# A minibinder against a winged helix-turn-helix transcriptional regulator

The target was a winged helix-turn-helix transcriptional regulator from Actinomycetota.

Target sequence: MPDVFSALANPVRRQILAALRDGPRAVNDLASMFELGRPAVSEHLQVLRKAQLVREEPRGQQRFYHLEAVPLAEVDAWLHPFERYWRARMRDLGSVLDDLAADDAPAPTAASARPTTDIGKNTTA

Starting binder: QSDASRLVEMLELRAKAFEYQAQALLALEDIENKKGKTSGAAIKEARQFIEKAEEYEERFRRLRAQ

Computed backbone of the complex, before any changes:
């Protein structure tokens, strides 16, 4: 059973997928782009093909490789719940930095320390 | 093809956001390890990493909504 995450774990394979964004490419094009021998590129493409991340299109004596959307959509769906987690972590980090900045400033008088329960938050959903 | 191209771009934008999130956390660790030595410029740098991460997340969300 092909495993999309194992296929994506290698950075060269992610770069190959990025190169296919603008259209299908043959093995020789990819080999020259990544300074890899043709056998190494063909191996990466077979891993991607078995994970259904690309499909082959024969064109004469060459094969052109196309991106496939379904496994990419599965990765995106798997990553979606982590958006909320990391957004919360960044908000927490921002609060820690605010506290550190206050500790580093010259001590204010009590009157000038009052300020800002301002509602300017990081609000992206 | 264009759906798949859009999804690769979305995943690249998420990867950029994660990179800046990681840099923000490393910058905080650096600040905490150097207590009493520096804070203002280092704090500003950590904030800039948070802001960059948010910018990439917003670009990701706009692309997804298309």
């Amino acid at each position: 059973m092909p495993d999309v995450f194992s296929a994506l774990a290698n950075p060269v394979r992610r770069q190959i997928l990025a190169a296919l964004r603008d259209g299908p490419r043959a093995v020789n094009d990819l080999a020259s782009m990544f300074e890899l021998g043709r056998p190494a590129v063909s191996e990466h493409l077979q891993v991607l093909r078995k994970a259904q991340l690309v499909r082959e299109e024969p064109r004469g004596q060459q094969r052109f490789y196309h991106l496939e959307a379904v496994p990419l959509a599965e990765v995106d769906a798997w990553l979606h719940p982590f958006e909320r987690y990391w957004r919360a972590r960044m908000r927490d980090l921002g609060s820690v930095l605010d506290d550190l900045a206050a500790d580093d400033a010259p001590a204010p008088t009590a009157a000038s320390a009052r300020p800002t329960t301002d509602i300017g938050k990081n609000t992206t959903a | 093809q264009s759906d798949a191209s859009r999804l690769v771009e979305m995943l690249e934008l998420r990867a950029k956001a994660f990179e800046y999130q990681a840099q923000a956390l490393l910058a905080l660790e650096d600040i905490e390890n150097k207590k009493g030595k520096t804070s203002g410029a280092a704090i500003k740098e950590a904030r800039q990493f948070i802001e960059k991460a948010e910018e990439y997340e917003e670009r990701f969300r706009r692309l997804r909504a298309q």

All structures and binding effects described here were predicted by computation rather than measured.

## The binder's first helix and the end of its second

Judged against the starting design, R14I with F18L diminished predicted binding. On the binder's first helix, R14 had formed a salt bridge to target D76 and both packed and hydrogen-bonded with target L79. I14 and L18 packed against target W86 instead, while binder L25 lost that residue and M90. The contacts did not single out one cause.

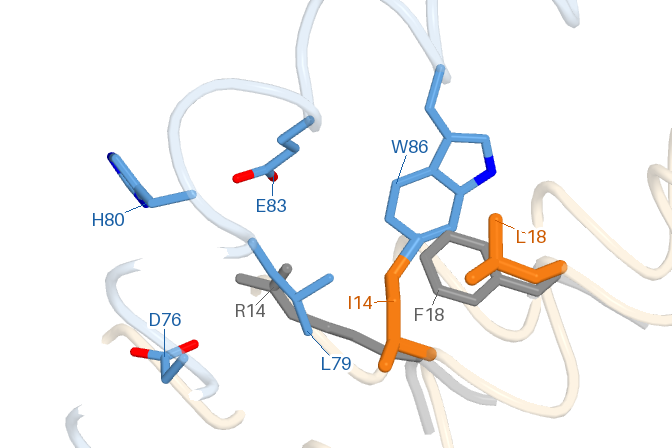
R14I and F18L near target D76, L79 and W86, with old side chains gray, new ones orange and target residues blue. Dashes in these pictures mark polar contacts in a single prediction; some don't hold up in repeat predictions, and the text doesn't count them.

D3L with R64F also made the binder bind worse in the model. L3 turned a glancing contact with target A69 into packing. Near the end of the binder's second helix, however, phenylalanine gave up R64's hydrogen bond to target H80 and salt bridge to E83, and only grazed D76. An aromatic ring probably suited this polar patch poorly.

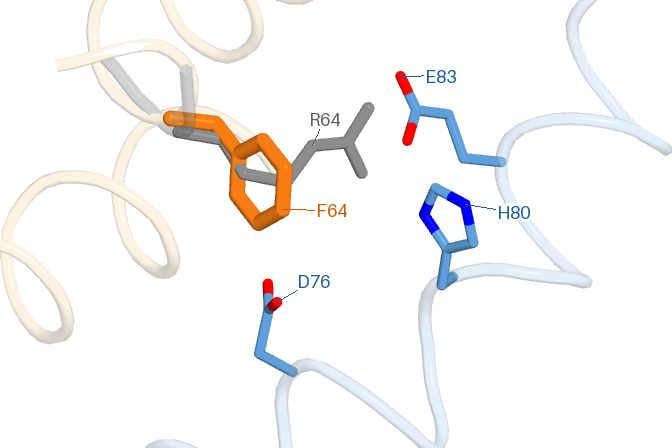
R64F beside target D76, H80 and E83.

The computed outcome of A4M with L25Q was strongly negative. M4 reached the same target residues as alanine: L67, E68 and A69. Binder L25 had packed against target W86 and M90, whereas glutamine hydrogen-bonded to R89 and packed against L93. Crowding at position 4 or the loss of hydrophobic packing at 25 could have been responsible.

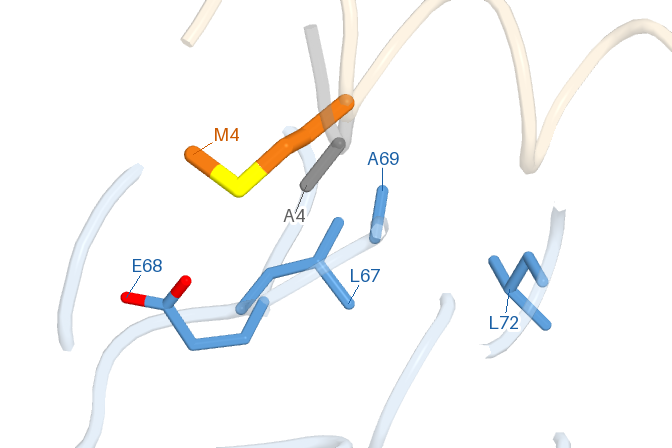
A4M beside target L67, E68, A69 and L72.

After S5G and L28Y, predicted affinity was higher, and this design became the incumbent. Glycine gave up the binder's hydrogen bond to the backbone of target R21, and binder E9 lost its salt bridge to that residue. Y28 kept leucine's target partners, L93 and V96, and its broader ring may have covered them better, though neither substitution was tested alone.

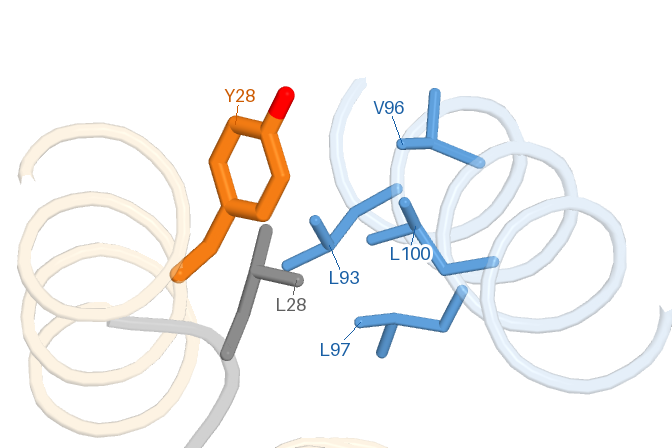
L28Y beside target L93, V96, L97 and L100.

Against the new incumbent, Q1I with L25M left predicted binding about the same and was not kept. At the binder's N-terminus, I1 packed against target D22, where glutamine had only brushed R21. M25 preserved the packing on target W86 and M90, suggesting that another flexible hydrophobic side chain could serve there.

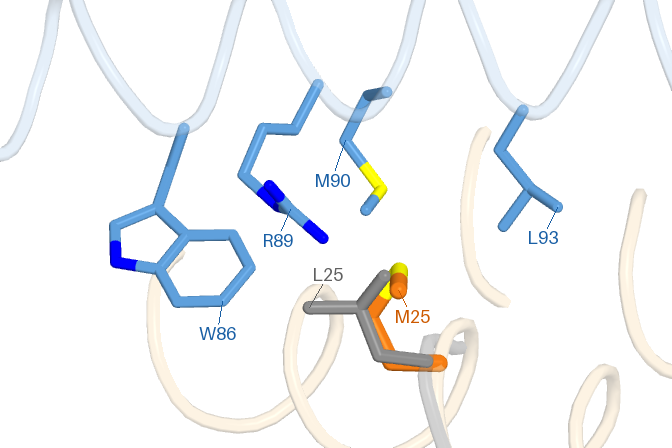
L25M beside target W86, R89, M90 and L93.

## Contacts around target R21, L97 and the acidic patch

E9L with A46L made the modelled binding worse. L9 packed against target R21, which glutamate had scarcely reached. On the binder's second helix, A46 had packed against target L97, but leucine only skimmed L93. Binder I43 and I50 also lost target A101 and M90, respectively, so the larger residue may have unsettled this helix.

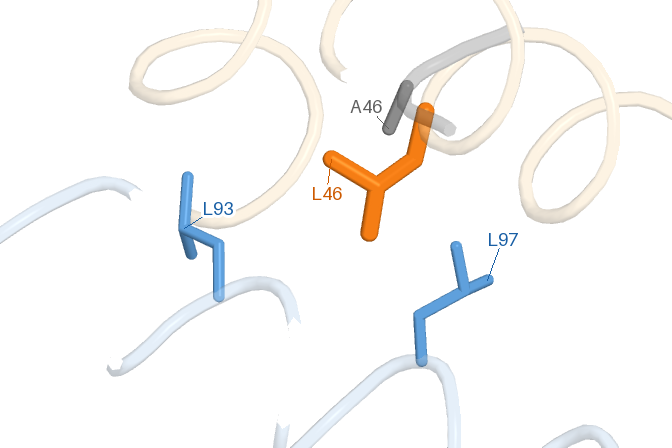
A46L beside target L93 and L97.

For E9L with R64W, the computed outcome was strongly negative. L9 again packed against target R21. W64 made no stable contact with the target, forfeiting the arginine's bonds to H80 and E83. This second aromatic replacement suggested a need for a positive side chain at binder position 64, although L9 may have contributed.

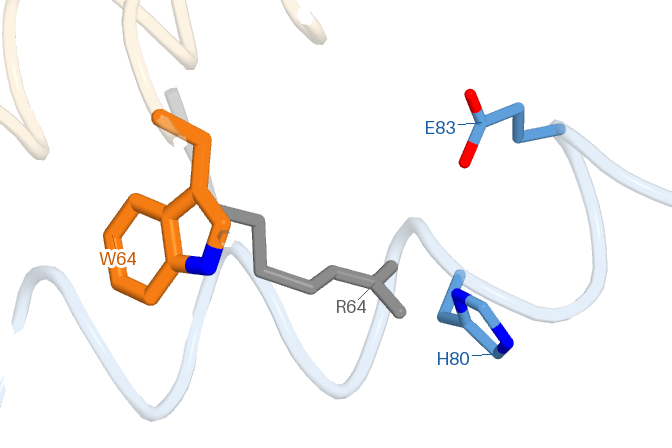
R64W near target H80 and E83.

After A4L and R14K, predicted affinity was much lower. K14 kept the salt bridge to target D76 and the packing on L79, and added a bridge to E83. L4 touched target L67 and A69 as alanine had, but binder V8 lost target L72. As with methionine, bulk at position 4 may have pried at the start of the helix.

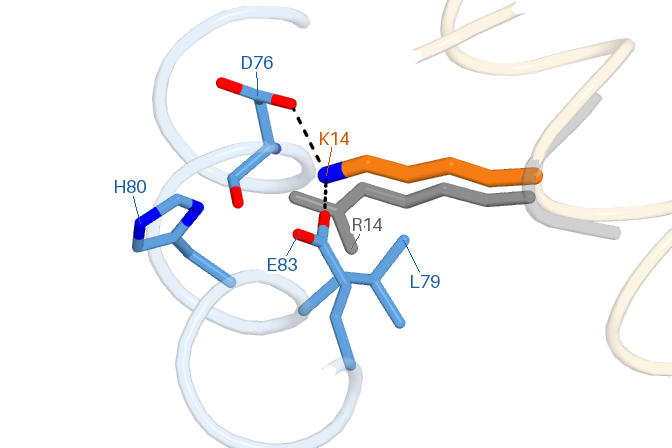
R14K beside target D76, L79, H80 and E83.

Compared with the incumbent, E12D with F18E made little difference to predicted binding. The shorter D12 lost the salt bridge to target R21, and E18 lost phenylalanine's packing on target L79 and W86. Neither held a lasting contact, which suggested that these binder positions contributed little. The incumbent stayed.

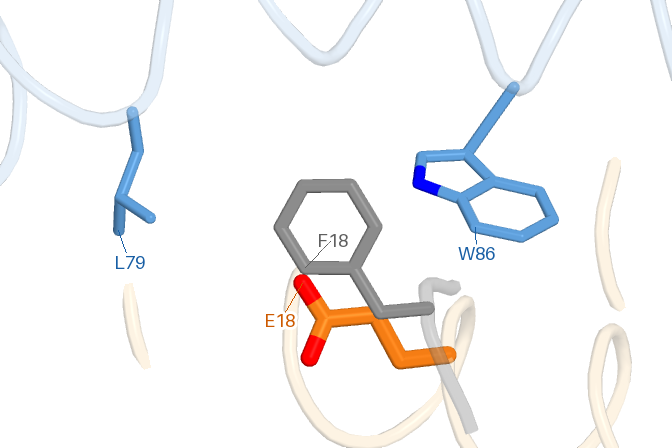
F18E near target L79 and W86.

R14W with A24S made the binder bind about equally well in the model and was not retained. W14 gave up the salt bridge to target D76 but packed against L79, E83 and W86, perhaps compensating with its broad ring. S24 only brushed target M90 and L93, where alanine had packed against M90.

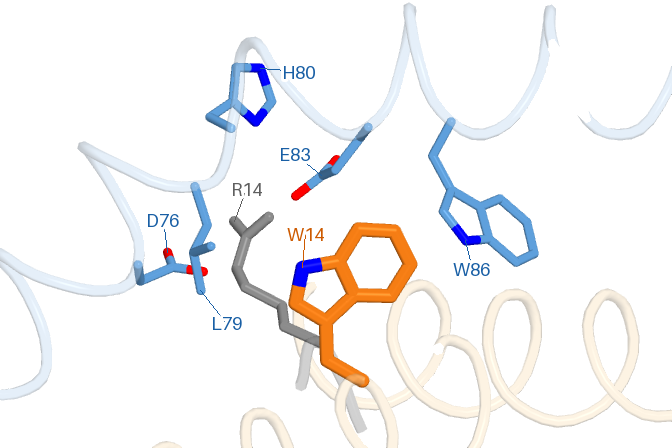
R14W beside target D76, L79, H80, E83 and W86.

## The hydrophobic face along the target's helices

The computed outcome of E12W with A24W was strongly negative. Binder E12 had paired with target R21, and A24 had rested on target M90. The model could not place this design reliably, so its new contacts were unknown. A tryptophan might have been too large for the space alanine occupied.

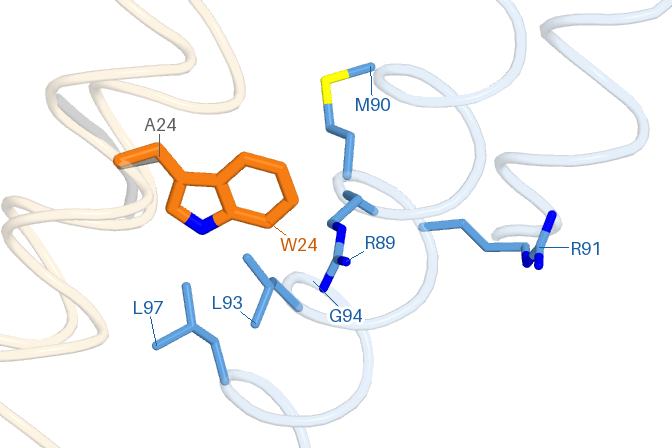
A24W near target M90, L93, G94 and L97.

After A24Y and L25M, expected affinity was much lower. Y24 extended beyond target M90 to pack against L93 and L97 and hydrogen-bond to the backbone of L93 and G94. M25 exchanged target M90 for L93, while binder I50 lost L93. Since L25M had appeared tolerable earlier, the likelier cause was tyrosine crowding its neighbours.

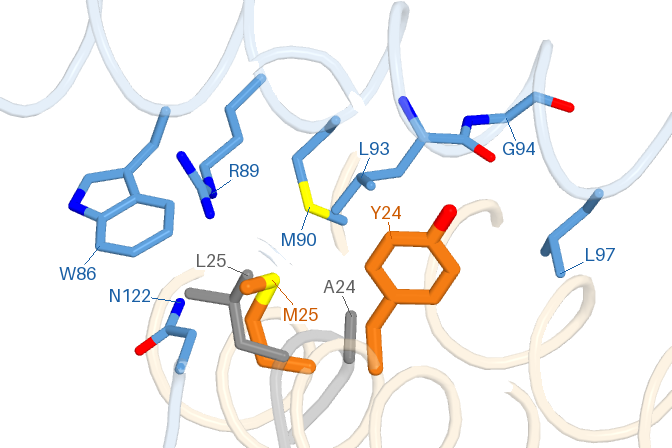
A24Y and L25M beside target W86, M90, L93, G94 and L97.

Relative to the incumbent, L11F with I43L greatly diminished predicted binding. F11 added target L79 to leucine's partners, L72, V75 and D76, but binder V8 lost L72. On the binder's second helix, L43 held target L100 and A101 but lost L97. Both substitutions remained hydrophobic, so shape was the probable problem.

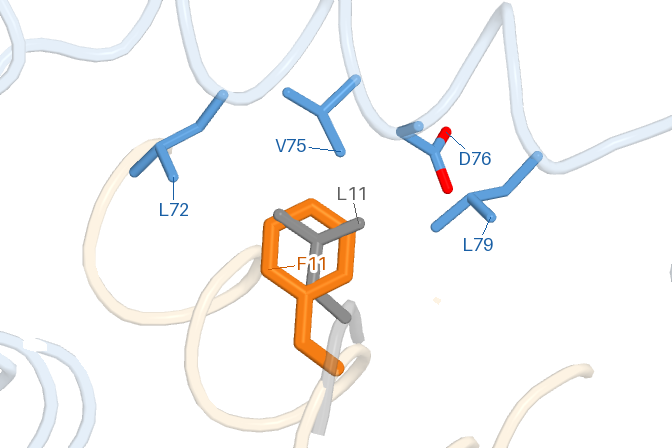
L11F beside target L72, V75, D76 and L79.

## The binder's second helix and the surface around target E83

F60K with R61E made the binder bind better in the model, and this design became the incumbent. F60 had hardly touched target D76 and E83, whereas K60 formed a salt bridge to E83. E61 removed a positive charge near target R87, and binder E54 gained a salt bridge to that arginine. Better charge matching plausibly outweighed E61's own proximity to the acidic target E83 and binder R64's lost hydrogen bond to target H80.

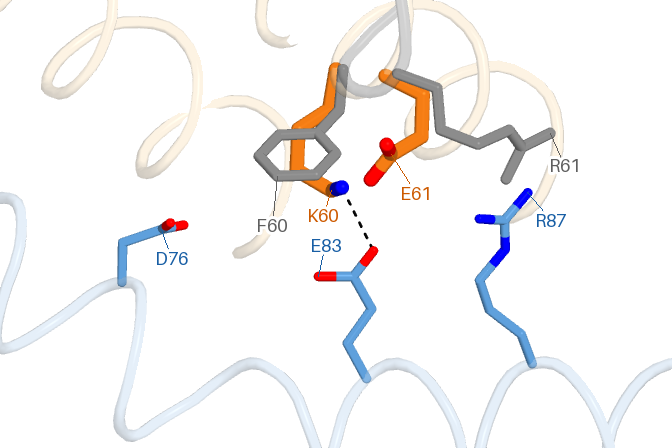
F60K and R61E near target D76, E83 and R87.

Computed against this incumbent, E9L with I43M was strongly negative for binding. L9 packed against target R21 once more, and M43 kept isoleucine's target partners, L97, L100 and A101. The salt bridge to target R87 passed from binder E54 to E57. These modest contact changes did not explain so large a drop.

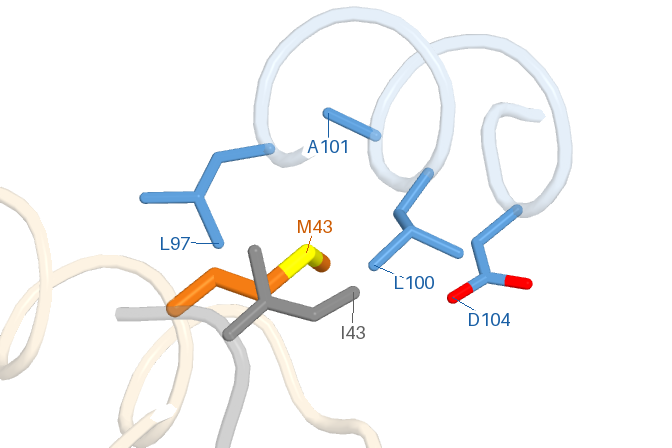
I43M beside target L97, L100, A101 and D104.

After L11Q and T38D, predicted affinity was about the same, and the incumbent stayed. Q11 lost leucine's packing on target V75 but kept that on D76 and added a hydrogen bond to it, perhaps an even exchange. In the binder's loop, T38 had only grazed target D104, and aspartate made no persistent contact.

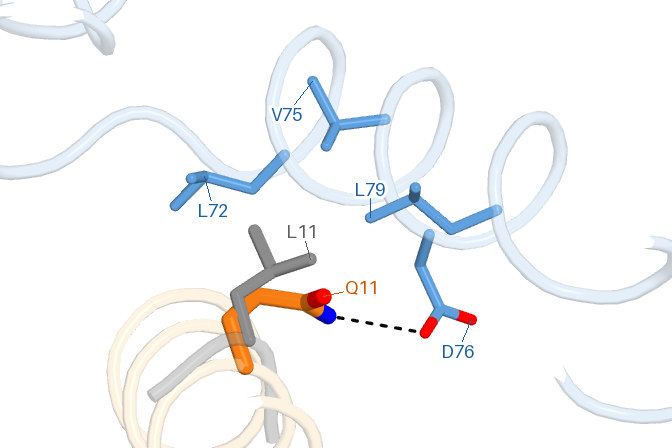
L11Q beside target L72, V75, D76 and L79.

Judged against the incumbent, R14T with E57A improved predicted binding and was kept. T14 surrendered arginine's salt bridges to target D76 and E83 and its packing on L79, but packed against E83 and hydrogen-bonded to it. A57 still packed against target R87 while removing a negative charge beside E83. Binder K60 gained a salt bridge to target D76, so reduced repulsion and rearranged charge pairs may together have explained the gain.

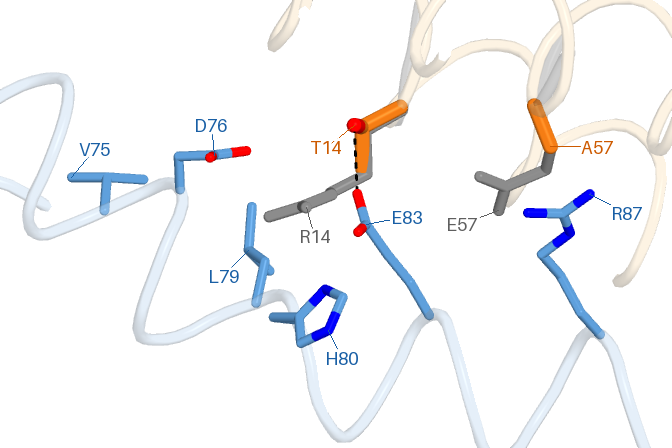
R14T and E57A near target D76, L79, E83 and R87.

## The whole interface

The best design carried S5G, R14T, L28Y, E57A, F60K and R61E. It was predicted to bind far better than the starting design, with a confidently modelled interface.

Final binder: QSDAGRLVEMLELTAKAFEYQAQALLAYEDIENKKGKTSGAAIKEARQFIEKAEEYAERKERLRAQ

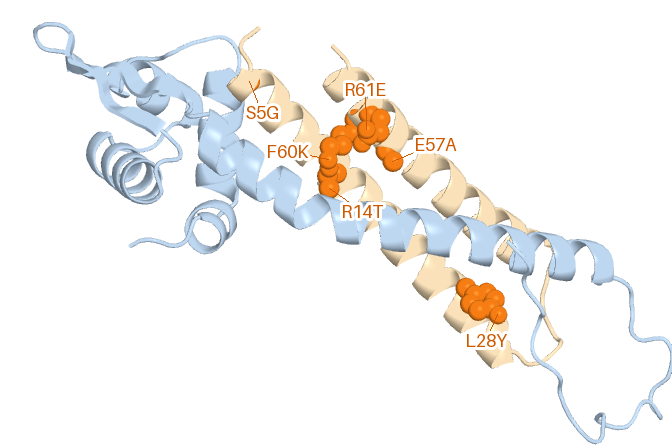
The final complex, with the target pale blue, the binder pale orange and side chains that differ from the start shown as orange spheres.

The predictions favored close hydrophobic packing at both ends of the interface. At one end, binder A4, L7, V8 and L11 covered the target surface from L67 to D76. At the other, binder Q21, L25, Y28, I43, A46 and I50 covered the stretch from target W86 to A101, with binder R47 paired to target D98. Methionine appeared acceptable at binder position 25, and glutamine at 11.

Between those ends, the predictions favored matched charges: binder K60 and R64 facing target D76 and E83, binder E54 facing target R87, and neutral residues at binder positions 14 and 57. Position 14 did not appear to need a salt bridge, and the contacts at 12 and 18 seemed dispensable.

The predictions argued against enlarging the binder's alanines at 4, 24 and 46, replacing I43 even conservatively, or putting aromatics at 11 or 64. Every design containing E9L also fared worse. Because substitutions always came in pairs, these preferences remained inferences, but a close fit and compatible charges appeared to matter more than added contacts.